Q: What chemical problem does this site pose for a binder?

A: The target, a YgjP-like metallopeptidase domain-containing protein from Lachnospiraceae, presents a largely helical patch of aromatic and aliphatic side chains among polar and charged groups. A binder has to cover the greasy surface while leaving those groups a partner or access to water.

Q: The target sequence is: MKYNEKYHIILPMEKYENMVQLWMHSEGSKIFKKKLNDFAREMNVHFNMVRIKNVKTIWGSCSSKKNLNFNFRLFFLPESLIDYVCVHELAHLKQMNHSKEFWNEVEKQIPDYKKRRDELKRYI

The starting nanobody, numbered sequentially rather than by an antibody scheme, is: EVQLVESGGGLVQPGRSLTLSCAASGFTVSKWGTGWYRQAPGKQRELVAAIVNTYTSYADSVKGRFTISRDNAKNSIYLQMNSLRPEDTALYYCAAYDPIFKKQYWGQGTQVTVSS

Modelled complex:
């Protein structure tokens, strides 16, 4: 099964020569694609496009066109917080607003999401 | 003040091994991206190996021969270079990347020369 046939992860391909480019081009993108696709399958959601950006302070976003964006700094977090951000943005594919229904979707995947959300604040 | 001080370069014969060290100060090595670049005369500086979080990566030209590692207690990073070839001859730079301020810092470099 090829999880990435319908999805594109667009890496920042500008003329930056830093050590993160090597990682993102080789192993980083593979690990992240698998993680995101696994959560999407478990949550029964589909996204259009995934981009990793190097310009914003927010951790992730989901557009009404189902395009996902993730901050490159995500990869410097503990894995539990990476998971939380992934699930948070995927939940927007079902609920665009942060309603009770939105948080119910997050809680189904991550029962301790409140703890992770609070912990994530220490990284801003 | 961020500082990166490389050591361990030298002249070695092809097929031999060498270990480069980089002592870091002014930041915690485990919290930033860290790695090694090299620049041969007349060529552009290229990334050789990197550590981001718990992940390591290597340029295709050095995979299987070079190993990057990190010692958090000594706040240092290392590059173990095995099966050295003449094309590995270059000035090797330790580098560090602050993911918050998006700034890369450089050491002064240590020369590695692989020659018969």
């Amino acid at each position: 099964m090829k999880y990435n046939e319908k999805y594109h992860i667009i890496l920042p391909m500008e003329k930056y020569e830093n050590m993160v480019q090597l990682w993102m081009h080789s192993e980083g993108s593979k690990i992240f694609k698998k993680k995101l696709n696994d959560f999407a399958r478990e949550m029964n959601v589909h996204f259009n496009m995934v981009r990793i950006k190097n310009v914003k302070t927010i951790w992730g976003s989901c557009s009404s066109k189902k395009n996902l964006n993730f901050n490159f700094r995500l990869f410097f977090l503990p894995e539990s917080l990476i998971d939380y951000v992934c699930v948070h943005e995927l939940a927007h594919l079902k609920q665009m607003n942060h309603s009770k229904e939105f948080w119910n979707e997050v809680e189904k995947q991550i029962p301790d999401y409140k703890k992770r959300r609070d912990e994530l604040k220490r990284y801003i | 003040e961020v500082q990166l001080v490389e050591s361990g370069g030298g002249l070695v014969q092809p097929g031999r091994s060498l270990t480069l060290s980089c002592a870091a100060s002014g930041f915690t090595v485990s919290k930033w991206g860290t790695g090694w670049y090299r620049q041969a005369p007349g060529k552009q500086r290229e990334l050789v190996a990197a550590i981001v979080n718990t992940y390591t990566s290597y340029a295709d030209s050095v995979k299987g021969r070079f190993t990057i590692s990190r010692d958090n207690a000594k706040n240092s990073i290392y590059l173990q270079m095995n099966s050295l070839r003449p094309e590995d001859t270059a000035l090797y730079y330790c580098a560090a990347y602050d993911p918050i301020f998006k700034k890369q810092y450089w050491g002064q470099g240590t020369q590695v020369t692989v020659s018969s």

What evidence is there to go on?

A: All structures and outcomes here are computed, and none has been checked by experiment.

Q: How does the first candidate, G33D in CDR1, fare?

A: It ranks lower than the start. Binder Gly33 only grazes target Met19 and Phe76, and with aspartate no reliable binding position emerges. A charge probably sits poorly beside these nonpolar groups.

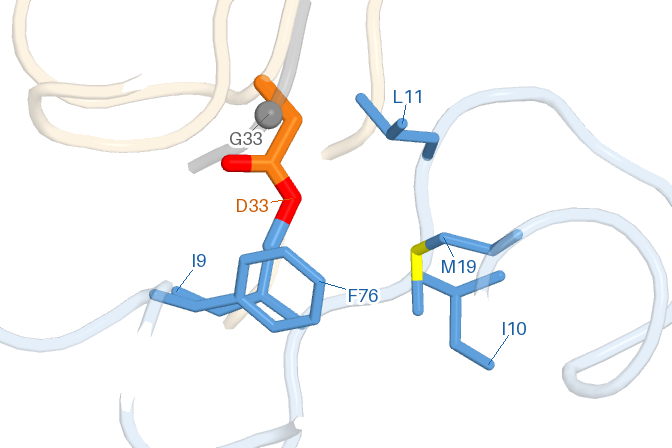
G33D is shown near target Met19 and Phe76, with the old side chain gray, the new orange and target residues blue. Throughout, dashed lines are the polar contacts of just the one model drawn; the text follows the consensus of the predictions, so the two can differ.

Q: What about V52S in CDR2?

A: It is predicted to bind worse. Binder Val52 rests against target Val20, Trp23 and Phe76, whereas the serine version has no dependable placement. A small hydroxyl side chain likely covers this hydrophobic cluster poorly.

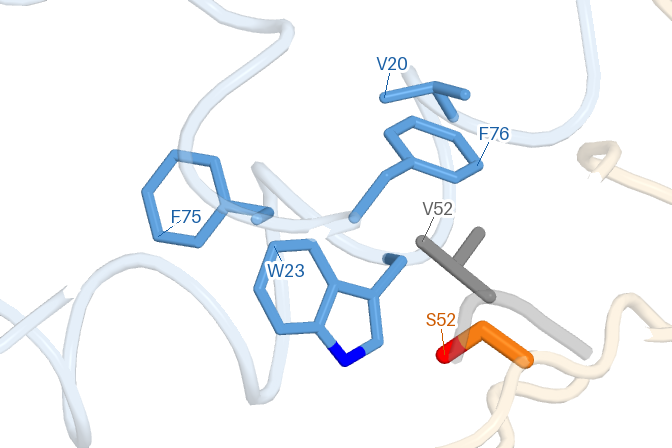
V52S is overlaid on the earlier pose beside target Val20, Trp23 and Phe76.

Q: And K31L/V52I/Y58H, across CDR1 and CDR2?

A: These changes are expected to reduce affinity. Besides altering Val52, they replace binder Lys31, which brushes target Phe76, and binder Tyr58, which has no lasting contact. The resulting complex is uncertain, and no single change can be blamed.

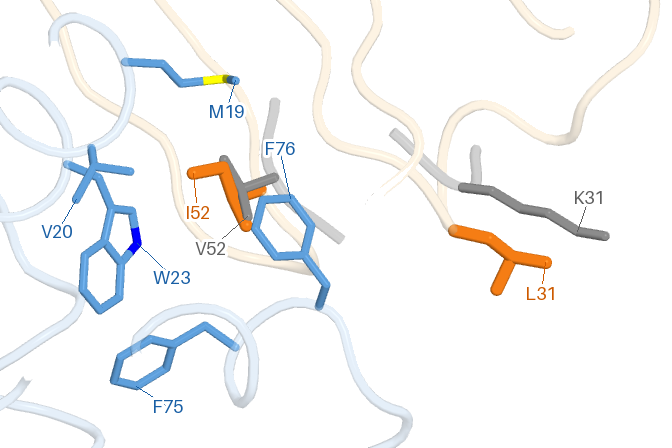
V52I and K31L appear with target Val20, Trp23 and Phe76.

Q: What does W32Y/N53E do in those same loops?

A: It ranks lower. Binder Trp32 skims target Phe76, while binder Asn53 hydrogen-bonds to the backbone of target Phe75 and Leu77. The new contacts are unresolved, but glutamate lacks asparagine's hydrogen-bond donor, which may matter.

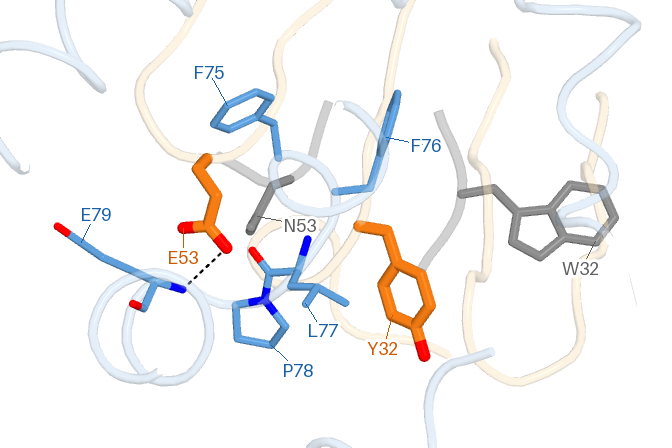
N53E and W32Y are drawn with target Phe75, Phe76 and Leu77.

Q: How about S57W/A96W/Q104H, spanning CDR2 and CDR3?

A: Predicted binding is worse, so the start remains the running best. Binder Ser57 meets target Trp23, binder Ala96 grazes target Met19, and binder Gln104 lies against target Asn18. The candidate cannot be placed reliably; added bulk may crowd one of these positions.

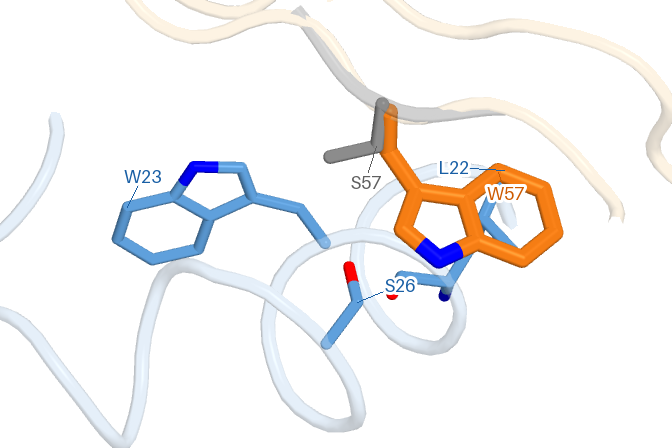
S57W is overlaid on the earlier pose near target Leu22, Trp23 and Ser26.

Q: What happens with Y97F in CDR3?

A: It ranks higher and becomes the running best. Binder Tyr97 contacts target Asn18, Met19 and Val20; phenylalanine trades Met19 for Phe76, and binder Lys102 gains target Phe72. Losing the hydroxyl plausibly lets the ring settle into nonpolar surroundings.

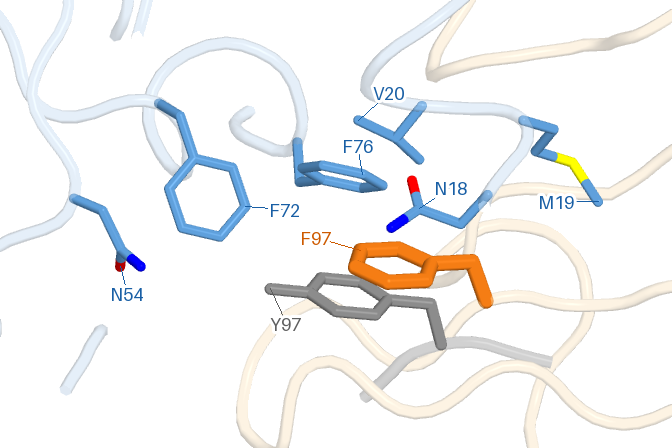
Y97F is shown among target Asn18, Met19, Val20 and Phe76.

Q: From there, what of V29F/V52I/F97Y?

A: It ranks far lower, with no trustworthy arrangement. Binder Val29 has no regular target contact, while Val52 and Phe97 both meet target Phe76. Restoring the hydroxyl undoes the previous gain, though the other changes may contribute.

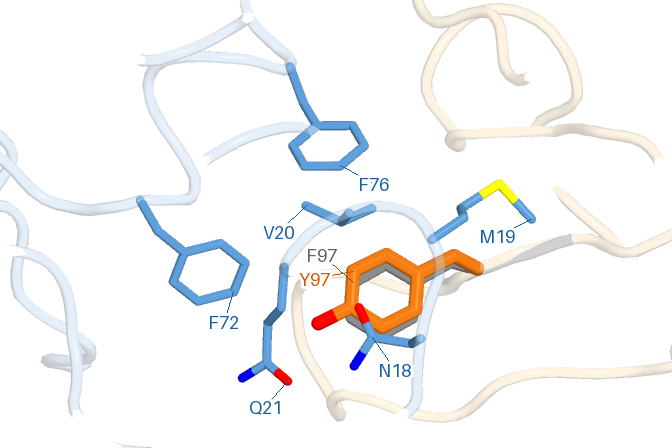
F97Y is overlaid on the earlier pose near target Asn18, Val20 and Phe76.

Q: And Y55E/S57L/P99E, in CDR2 and CDR3?

A: A large loss of affinity is expected. Binder Tyr55 covers target Trp23 and Ile31, binder Ser57 meets target Trp23 and Glu27, and binder Pro99 rests on target Phe76. The new geometry is unclear, but carboxylates would probably be costly to bury here.

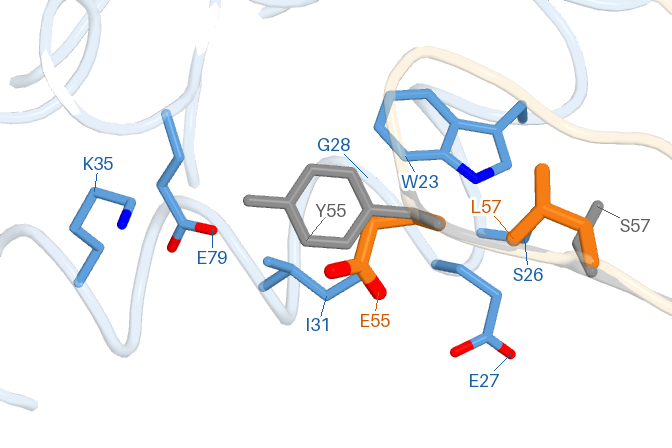
Y55E and S57L are overlaid on the earlier pose beside target Trp23, Glu27 and Ile31.

Q: How does K31M/Y55M compare?

A: It is predicted to bind far worse and finds no convincing position. Flexible methionine may not replace the flat ring of binder Tyr55 against target Trp23 and Ile31, although losing binder Lys31 could also be responsible.

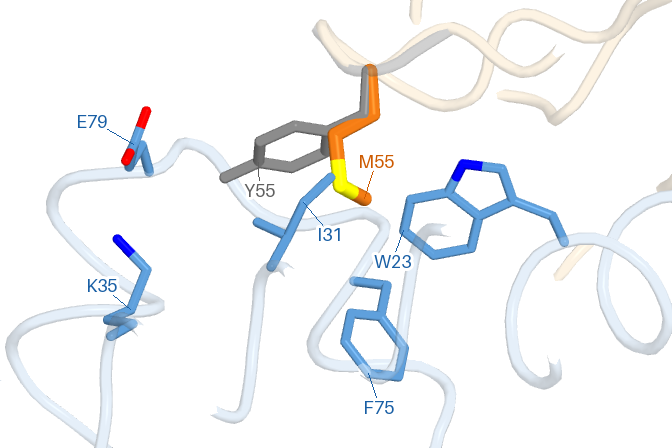
Y55M is overlaid on the earlier pose near target Trp23 and Ile31.

Q: What does I100R in CDR3 bring?

A: It ranks about the same and is not kept. Binder Ile100 has no stable contact, and arginine only just reaches target Ile124. Binder Tyr37 gains a hydrogen bond to the target's Asn18 backbone, and binder Phe97 reaches target Phe72, without evident benefit.

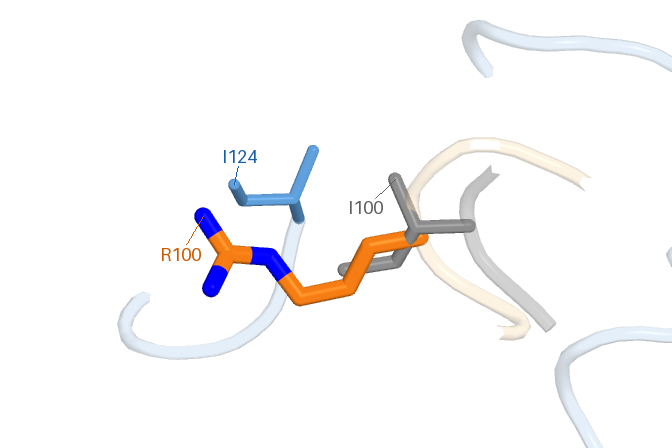
I100R is shown with target Ile124.

Q: And K31L alone?

A: It ranks far below the running best, leaving the complex poorly defined. The faint contact between binder Lys31 and target Phe76 does not explain so large a drop.

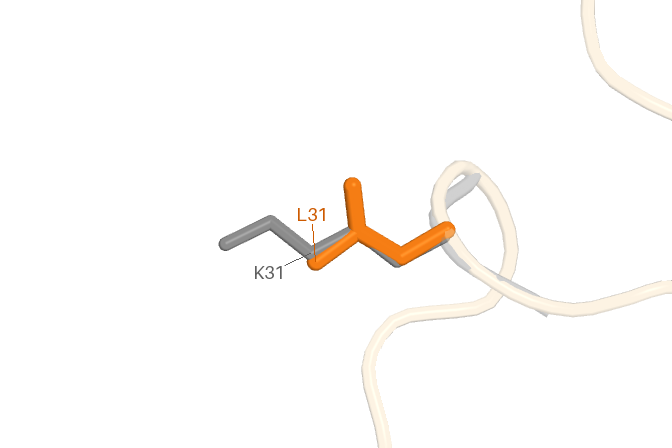
K31L is overlaid on the earlier pose, with no target residue close enough to draw.

Q: What comes of V29A/V52I/I100R?

A: It is expected to enhance affinity, and all three changes carry forward. Binder Ile52 keeps target Trp23 and Phe76 and adds Val20, which valine no longer reaches after Y97F. Binder Ala29 makes no steady contact, Arg100 grazes target Ile124, and binder Phe97 gains target Phe72. Isoleucine's extra carbon may fill the cluster better, but it is not tested alone and also appears in lower-ranking candidates.

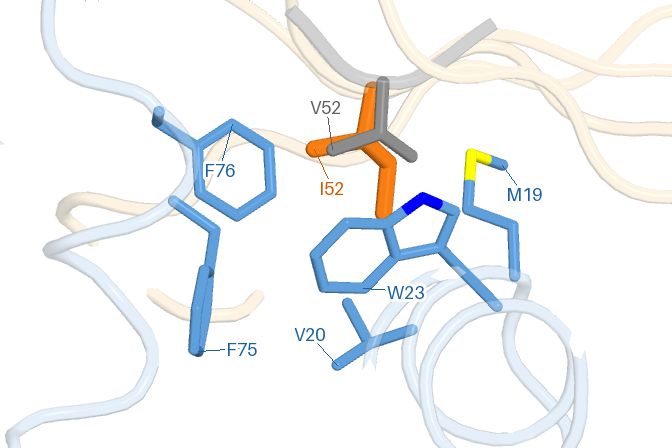
V52I is drawn among target Val20, Trp23 and Phe76.

Q: How does W32Y/Q104E do?

A: This candidate is predicted to bind worse. Binder position 32 loses its light touch on target Phe76, and position 104 loses its packing against target Asn18. Either loss could matter.

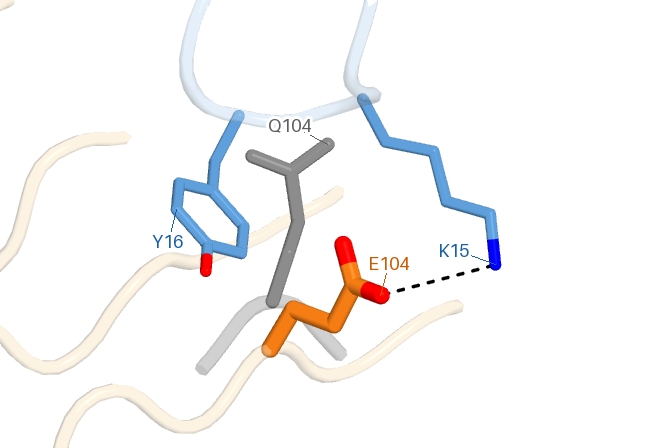
Q104E is shown near target Lys15 and Tyr16, with the old binder laid onto the new pose.

Q: What about S57D/K102F?

A: It ranks far lower, without a reliable placement. In the running best, binder Ser57 meets target Trp23, while CDR3's Lys102 hydrogen-bonds to target Asn54 and leans on target Phe72. Phenylalanine's side chain cannot make that bond, and aspartate might be repelled by target Glu27.

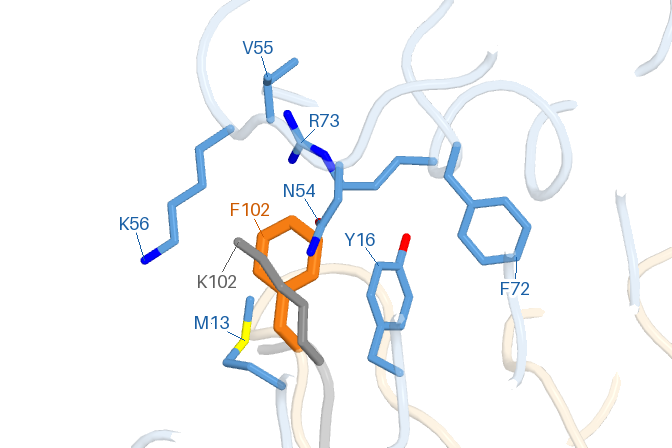
K102F appears with target Asn54, Phe72 and Arg73.

Q: And Y55E by itself?

A: It is expected to reduce affinity sharply. Binder Tyr55 now hydrogen-bonds to target Glu79 as well as covering target Trp23 and Ile31. The glutamate version has no clear fit, probably because it removes the ring and brings like charges together.

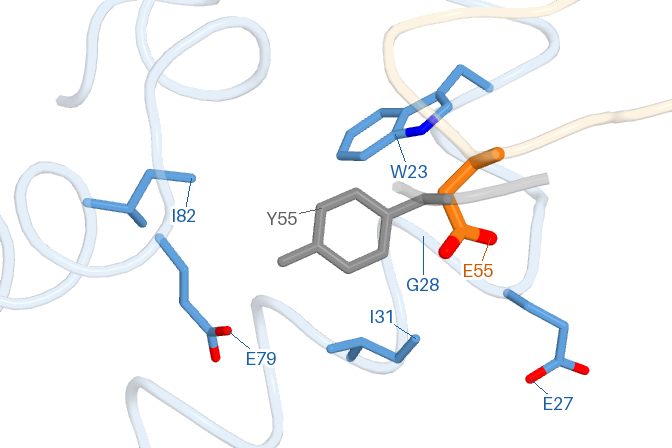
Y55E is shown with target Trp23, Ile31 and Glu79.

Q: What does the charge reversal K102D do?

A: It is predicted to bind better and becomes the running best. Binder Asp102 retains the hydrogen bond to target Asn54 and contact with Phe72, and adds a salt bridge to target Arg73. The backbone of binder Pro99 also bonds to that arginine. An acid likely suits this positive neighbour better than lysine does.

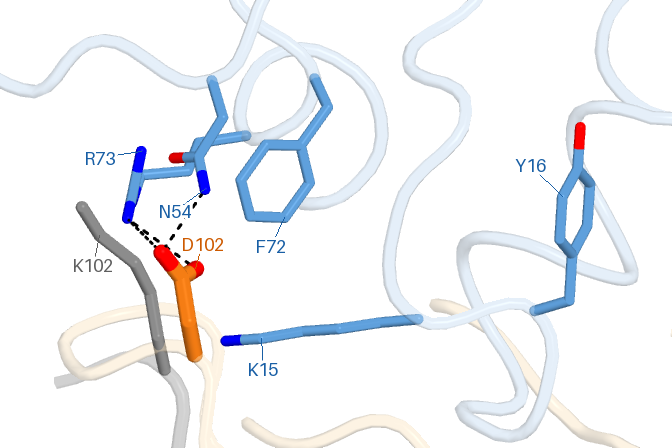
K102D is drawn beside target Asn54, Phe72 and Arg73.

Q: How does S57W/D102V fare?

A: It ranks higher, and both changes are kept. Binder Ser57 by now only skims target Trp23; tryptophan lies against target Trp23 and Glu27 and hydrogen-bonds to Ser26. Binder Val102 gives up aspartate's polar bonds but packs against target Pro12 and Phe72, while the backbone of binder Arg100 bonds to target Arg73. Broader packing may outweigh the lost salt bridge, though neither change can be credited alone.

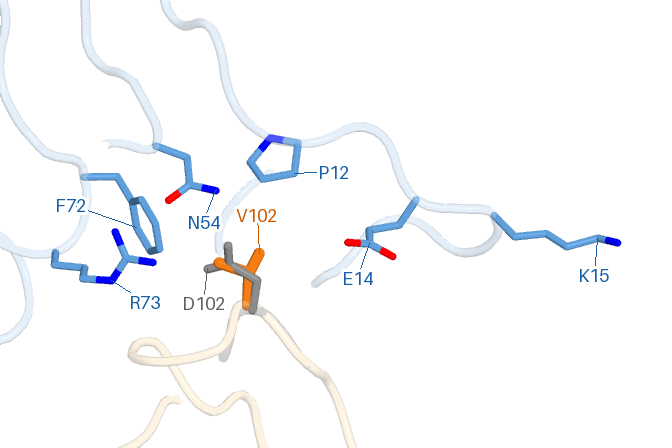
D102V is shown with target Pro12, Phe72 and Arg73.

Q: Which design is best overall?

A: The one carrying V29A/V52I/S57W/Y97F/I100R/K102V, which ranks far above the start and has a confidently predicted interface. Its sequence is: EVQLVESGGGLVQPGRSLTLSCAASGFTASKWGTGWYRQAPGKQRELVAAIINTYTWYADSVKGRFTISRDNAKNSIYLQMNSLRPEDTALYYCAAFDPRFVKQYWGQGTQVTVSS

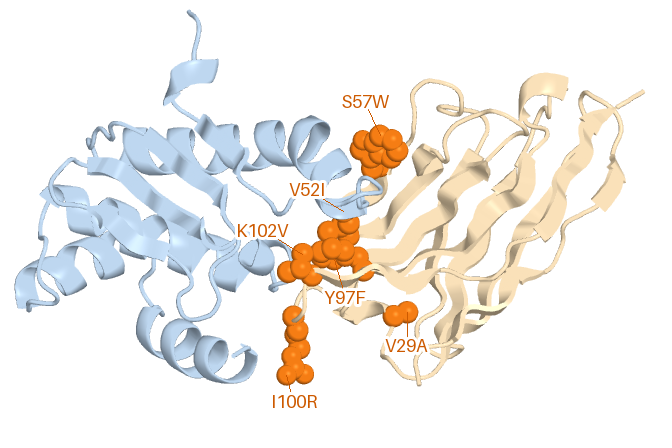
The whole complex shows the target in pale blue and the binder in pale orange, with side chains that differ from the start as orange spheres.

Q: So what does this target want from a binder?

A: The predictions favor nonpolar cover for target Met19, Val20, Trp23 and Phe76, supplied by binder Leu47, Ala50, Ile52, Phe97 and Pro99, with aromatic Tyr55 and Trp57 against the target's Trp23. They also favor hydrogen bonds to the target backbone from binder Tyr37, Asn53 and Gln104, and from the CDR3 backbone to target Arg73. At binder position 102, they prefer aspartate, or valine together with Trp57, over lysine.

On the binder, they argue against acids at 33 and 55, serine at 52, a ring hydroxyl at 97, and leucine in place of Lys31, despite how little that lysine touches the target.